A minibinder against a Cohaesibacter adenosylcobalamin biosynthesis protein

The starting design is a 71-residue helical minibinder that lays its first and third helices against the bifunctional adenosylcobalamin biosynthesis protein of Cohaesibacter. All structures and binding effects here are computed, and would need experiments to confirm them.

Target sequence: MDAHNARTNFIFGGARSGKSQFAETLCHESDCDLLYVATSPVIKGDAEYADRIKMHQDRRGPRWRVIEEELALAEILKAESRPDLAILIDCMTLWLNNVLYHNLSLEDRLKAFIDAMQTCQSRIILISNEVGQGIVPSNPEVRGFRDHQGRLNQTLAAHCDRVIEVRAGLPLILKPNQQPAITL

Starting design: MEELIDEGFAHNFIVANGKFTDIDEIEENIAEGESYLEELGDDPDDDDIQIISEMLKKATADLKELLKAAQ

Co-folded model of the target and the binder:
Amino acid sequence: MDAHNARTNFIFGGARSGKSQFAETLCHESDCDLLYVATSPVIKGDAEYADRIKMHQDRRGPRWRVIEEELALAEILKAESRPDLAILIDCMTLWLNNVLYHNLSLEDRLKAFIDAMQTCQSRIILISNEVGQGIVPSNPEVRGFRDHQGRLNQTLAAHCDRVIEVRAGLPLILKPNQQPAITL
Amino acid sequence: MEELIDEGFAHNFIVANGKFTDIDEIEENIAEGESYLEELGDDPDDDDIQIISEMLKKATADLKELLKAAQ
């Protein structure tokens, strides 16, 4: 399997793993135009939206175009689809929280996103976090969220061409890989 | 810091799923959310802090709107 042909990329890791830095470096090493999608939640009455967009742009530099979209990722992919664009979605963890926070169907939203990703002509880079790698609190809602995150990561990994875990700043390609078939 | 991040997530989901009618309880949860935000700090280079901070800001803002409606 040739990882150099990957159009869709799923990058995940724990806290301070370096996953965002790696994803940005991957985008910068391309010849593509760059779109950064922040999945920040909408706060009603927040007069600082333009300031947040400017802050994202200042941090990433003039090569990046920036948008905020808490929910409608499939529509972003459809509207922005073109071969010379790389779309970095930062992050799927916050998007998951937004979907659950609004009591929306995760199944429906994820299906729409996967379908849009499979037809999008752009290179796509998804960042996801691994929540709760430390001491586990007894709160059942945090455990429930961790379950959702785990299932989301499995679905994204199944539908992306390349899957990369970043640990201690080091990327490891989990898909495609050349390990022997695992049998009983 | 991982424990603080986990506790922030727990607070976020308690607020998201809660049905608050007691003004004292609403105010207590606002203060708790603001305390977590202060302890996490403002580290724009740490994406995990940014993620939980955005969740907590949303949850705390929603509680403040609920408090206004309850008064």

On helix 1, Phe9 and Phe13 rest against the target's Phe145. Along helix 3, Ile51, Met55 and Lys58 cover a surface that includes target Cys91, Leu94, Pro41 and Tyr101. Around the start of that helix, acidic side chains pair with target Arg16 and Lys19.

The first edit, I14A, shortens a helix 1 isoleucine that only grazes target Asn139 and Glu141. It appears to improve predicted binding and is carried forward. Ala14 makes no lasting contact, and the small changes elsewhere do not clearly explain the gain.

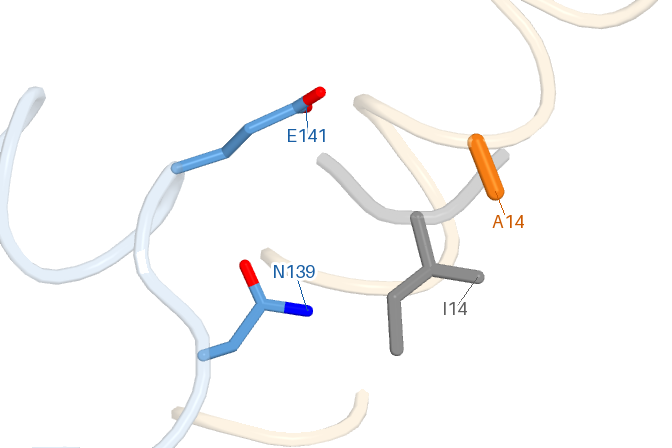
I14A beside target Asn139 and Glu141, with the old side chain gray, the new one orange and target residues blue. Throughout, dashed lines are the polar contacts of just the one model drawn; the text goes by what most predictions agree on, which may be fewer bonds.

K58I replaces a helix 3 lysine that lies against target Pro41, Val42, Ile43 and Tyr101 and hydrogen bonds to the Val42 backbone. With this edit, the modelled complex seems far more loosely bound. No reliable pose emerges; a short, branched hydrocarbon is presumably a poor substitute for lysine's reach and charged tip.

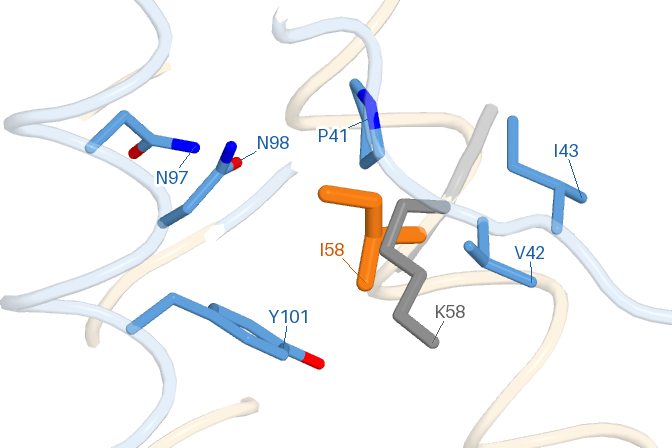
K58I among target Pro41, Val42, Ile43 and Tyr101.

If the binder takes on K58L at that same lysine, its predicted engagement will likely be impaired. Leucine still touches target Pro41, Ile43 and Tyr101 but loses Val42 and the hydrogen bond, suggesting that packing alone is insufficient here. Lys58 stays.

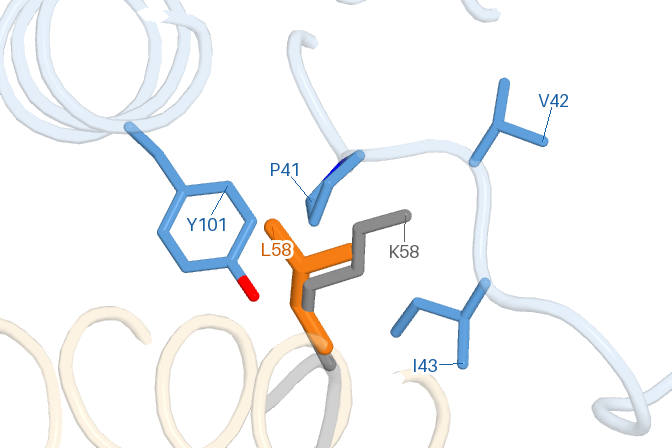
K58L with target Pro41, Val42, Ile43 and Tyr101.

D43Q changes a loop aspartate that forms a salt bridge with target Arg16. It appears to have no real effect on computed binding and is not kept. Glutamine only brushes the arginine, so this bridge seems dispensable.

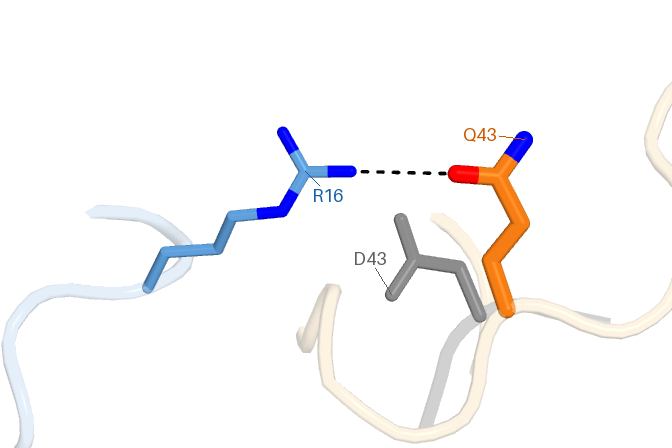
D43Q next to target Arg16.

F9S removes a helix 1 ring that now sits against target Val142 and Phe145. The modelled complex seems about as tightly bound, and Phe9 stays. The binder shifts, its Glu7 and His11 hydrogen bonding to target Asn129 and Asn97 respectively, which may offset the packing lost along helix 1.

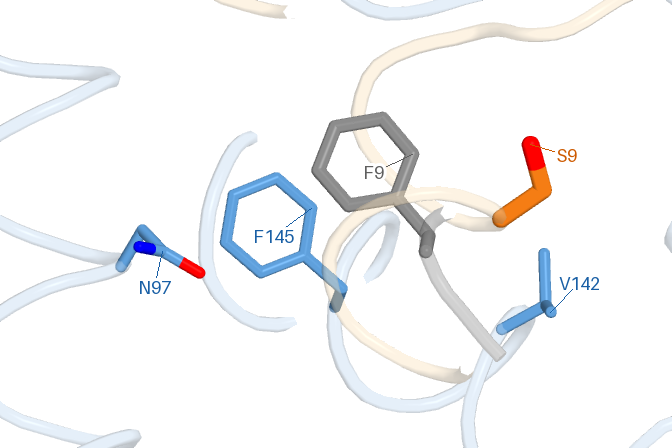
F9S near target Asn97, Val142 and Phe145.

The next variant combines A16K, S35A and D46N. Ala16 on helix 1 touches target Tyr101, Ser35 on helix 2 has no stable contact, and the loop's Asp46 skims target Ala15 and Arg16. Engagement is predicted to be severely impaired, and the edits are dropped. The binder cannot be placed with confidence. Lysine might crowd the tyrosine, but no single edit can be blamed.

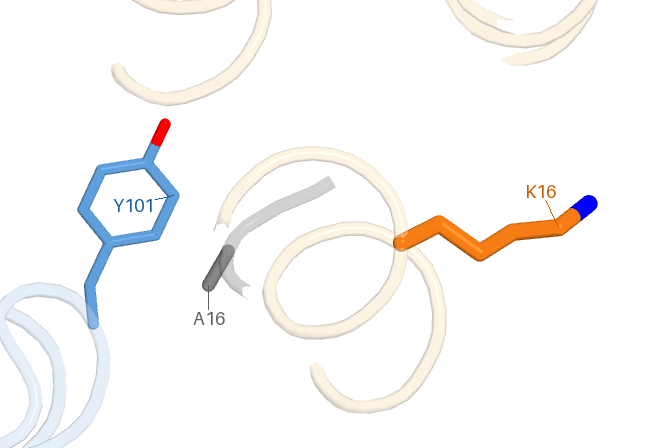
A16K by target Tyr101, with the variant laid onto the earlier design's pose.

N12Y enlarges a helix 1 asparagine that leans on target Tyr101. It appears to improve predicted binding greatly, and joins I14A in the best design so far. Tyr12 lies against both Asn97 and Tyr101 of the target and hydrogen bonds to Asn97. The ring probably suits this partly polar patch by offering a broad surface together with hydrogen bonding.

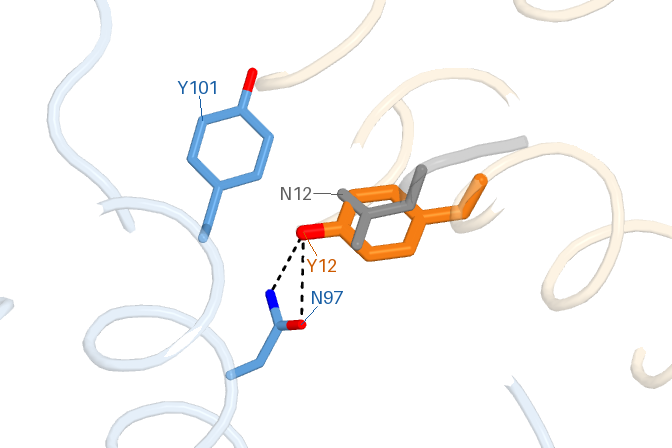
N12Y against target Asn97 and Tyr101.

With F9Q, which replaces the ring now touching target Val131 and Val142, the modelled complex seems just as tightly bound, so the edit is set aside. Gln9 meets target Val142 and Phe145 and hydrogen bonds to Asn97, apparently an even trade. As with serine, the aromatic ring looks optional.

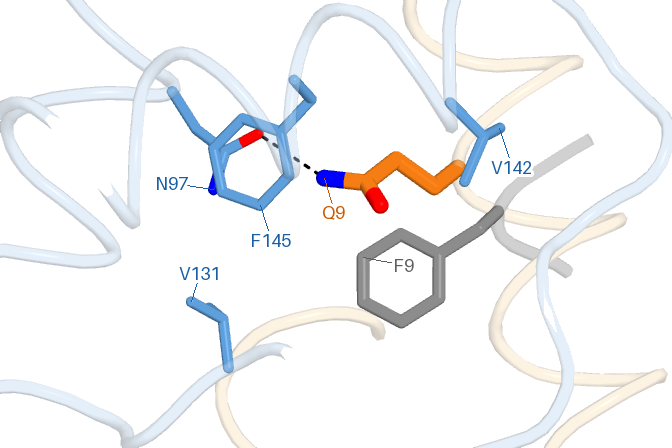
F9Q among target Asn97, Val131, Val142 and Phe145.

K58R returns to the lysine that bonds to the target's Val42 backbone. If the binder takes it on, predicted engagement will likely be preserved; lysine is retained. Arginine gives up Val42 but forms a salt bridge with target Glu70 and hydrogen bonds to Asn98 and His102. Unlike isoleucine or leucine, it can find other polar partners, which may be why it is tolerated.

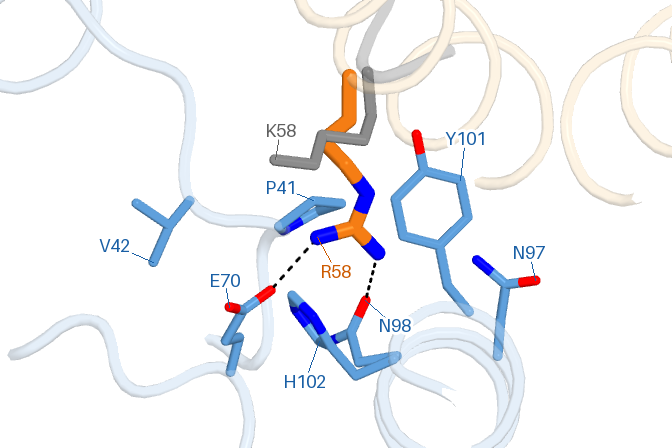
K58R with target Val42, Glu70, Asn98, Tyr101 and His102.

P44E, at a loop proline in glancing contact with target Arg59, appears to leave computed binding unchanged and is not adopted. Glutamate also only grazes the arginine, so the opposite charges yield no salt bridge.

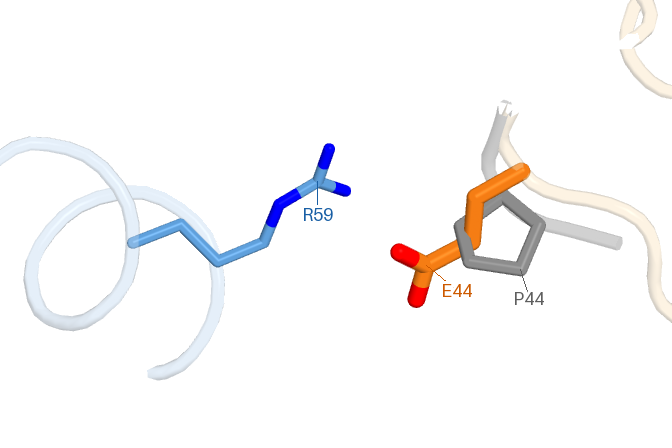
P44E near target Arg59.

D46W replaces a loop aspartate that pairs with target Arg16 in the best design so far. With it, the modelled complex seems much more loosely bound, and Asp46 stays. Tryptophan settles on target Ile53 and His56, the pose shifts, and binder Lys58 loses its hold on target Val42. Accommodating the ring seems to cost both the salt bridge and more distant contacts.

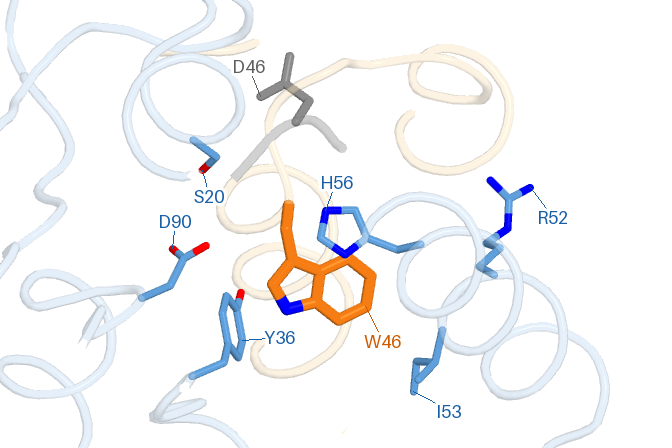
D46W with target Ile53, His56 and nearby residues, the old binder laid onto the new pose.

F13I, D45E and I51V come together. Phe13 rests on target Glu141, Val142 and Phe145, the loop's Asp45 brushes target Arg16, and Ile51 sits among target Cys91, Thr93, Leu94 and Asn129. Engagement is expected to be greatly impaired, and none is kept. In the shifted pose, Ile13 retains the ring's partners, Glu45 has no steady partner, and Val51 reaches only target Leu94. Binder Asp43 and Asp47 lose their salt bridges. Smaller hydrophobic side chains may fit less well, though the edits cannot be separated.

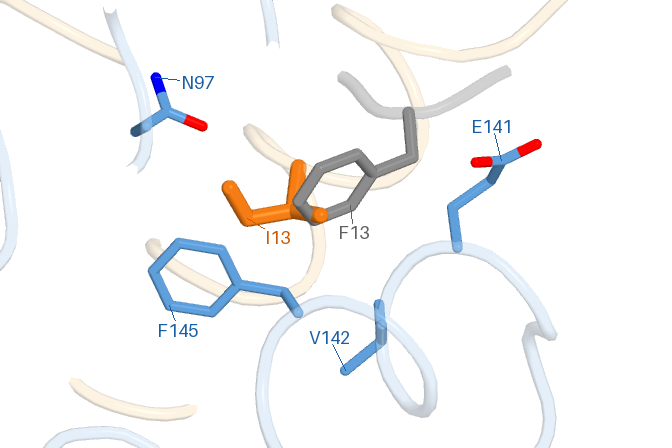
F13I among target Asn97, Glu141, Val142 and Phe145.

M55Q alters the helix 3 methionine lying on target Asn97. It appears to impair predicted binding severely, so Met55 remains. Glutamine hydrogen bonds to that asparagine, while binder Tyr12 loses its packing there and switches its bond to the backbone. The new amide may be competing with the tyrosine for one partner.

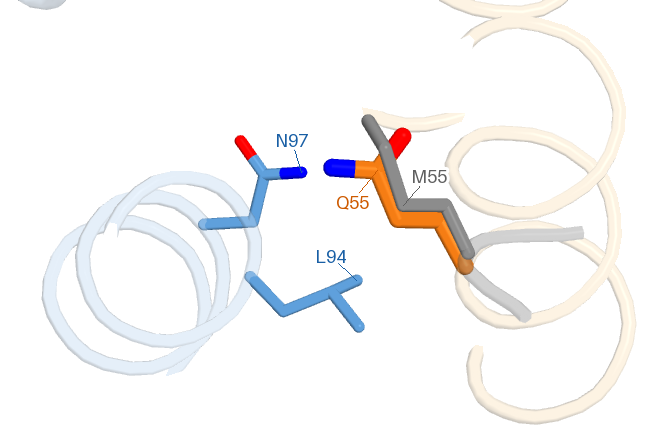
M55Q beside target Leu94 and Asn97.

D62M replaces a helix 3 aspartate that both touches and hydrogen bonds to target Tyr101. The modelled complex seems more loosely bound, and the edit is discarded. Methionine hardly reaches that ring, and binder Tyr12 loses contact with it too. The aspartate may help hold the target's tyrosine in position.

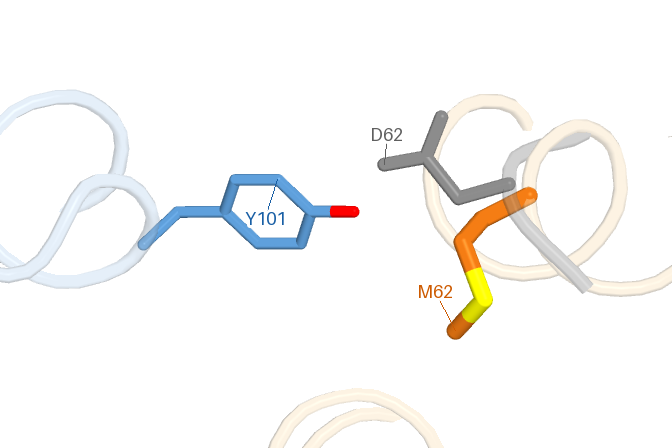
D62M next to target Tyr101.

Y12Q, D47L and A59F change the tyrosine on target Asn97 and Tyr101, a helix 3 aspartate paired with target Lys19, and a helix 3 alanine just reaching Tyr101. If the binder takes on all three, predicted engagement will likely be badly impaired, so they are left behind. There is no trustworthy pose to inspect. The lost ring, lost charge and added bulk could each contribute.

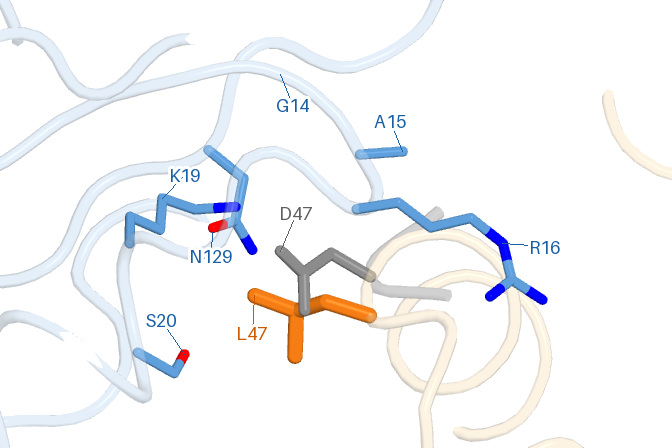
D47L near target Arg16, Lys19 and Ser20, with the variant laid onto the earlier design's pose.

F13E puts an acid in place of the ring on target Glu141, Val142 and Phe145. It appears to weaken computed binding sharply, and Phe13 stays. Glutamate keeps the first two contacts but loses Phe145. Giving up aromatic packing while bringing like charges together is the likely cost.

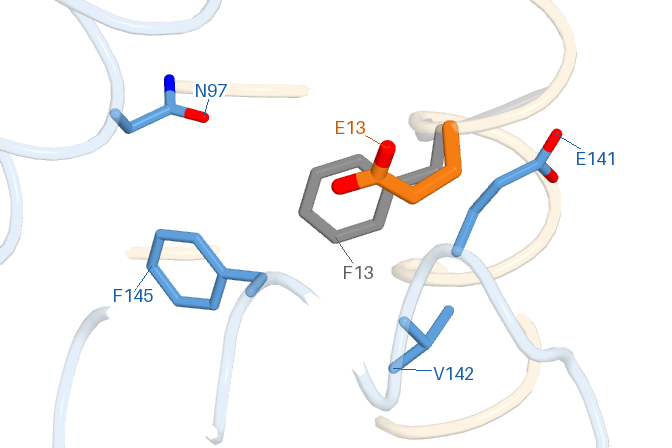
F13E with target Glu141, Val142 and Phe145.

Another variant combines F9Q with D24E and E54L. Phe9 touches target Val131 and Val142, Asp24 on helix 2 has no lasting contact, and Glu54 on helix 3 lies on target Pro41 and Leu94. With these edits, the modelled complex seems more tightly bound, and all three are kept. Gln9 again bonds to target Asn97, Glu24 stays off the interface, and Leu54 rests on target Pro41, while binder Phe13 gains target Leu100 and Tyr101. Since F9Q alone makes little difference, the gain probably involves the other edits or the combination. Leucine against a nonpolar proline is plausible, but is never tested alone.

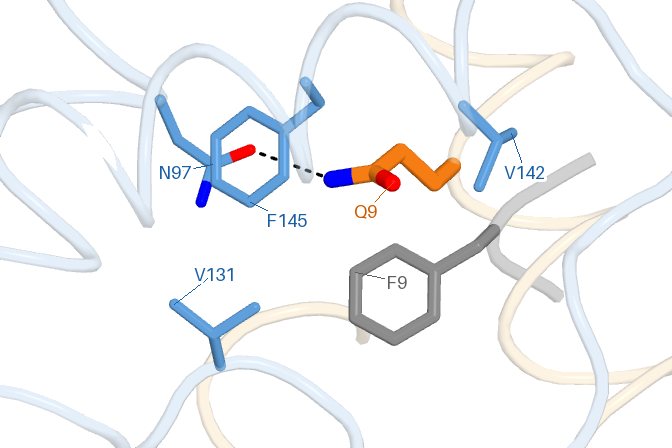
F9Q beside target Asn97, Val131, Val142 and Phe145.

The best design overall carries F9Q, N12Y, I14A, D24E and E54L. It is predicted to bind far better than the start, with a confidently modelled interface.

Final design: MEELIDEGQAHYFAVANGKFTDIEEIEENIAEGESYLEELGDDPDDDDIQIISLMLKKATADLKELLKAAQ

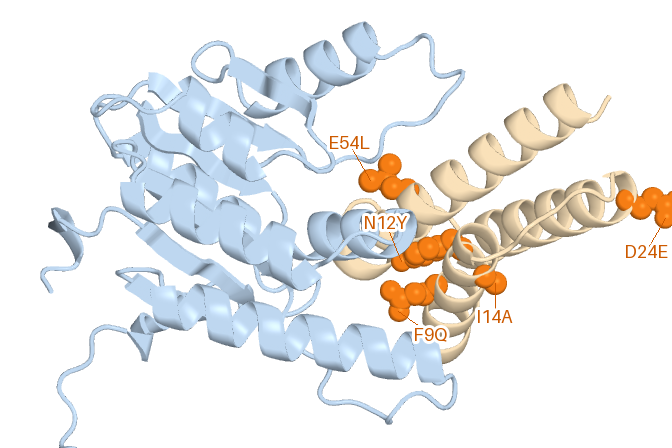
The whole final complex, with the target pale blue, the binder pale orange and side chains that differ from the start as orange spheres.

The predictions favor a binder that surrounds the target's Asn97 and Tyr101 with two helices. On helix 1, that means tyrosine at 12, the clearest single gain, phenylalanine at 13 against target Phe145, and a small residue at 14, while position 9 accepts polar side chains. On helix 3, they favor methionine at 55, a long, positively charged hydrogen bond donor at 58, and aspartate at 62 for target Tyr101. Isoleucine at 51, leucine at 54 and the acid at 47 facing target Lys19 are supported only by combined edits. Loop positions 43 and 44 tolerate the changes tried. The things to avoid are a bulky ring at 46, an acid at 13, an amide at 55, and nonpolar replacements at 58 or 62.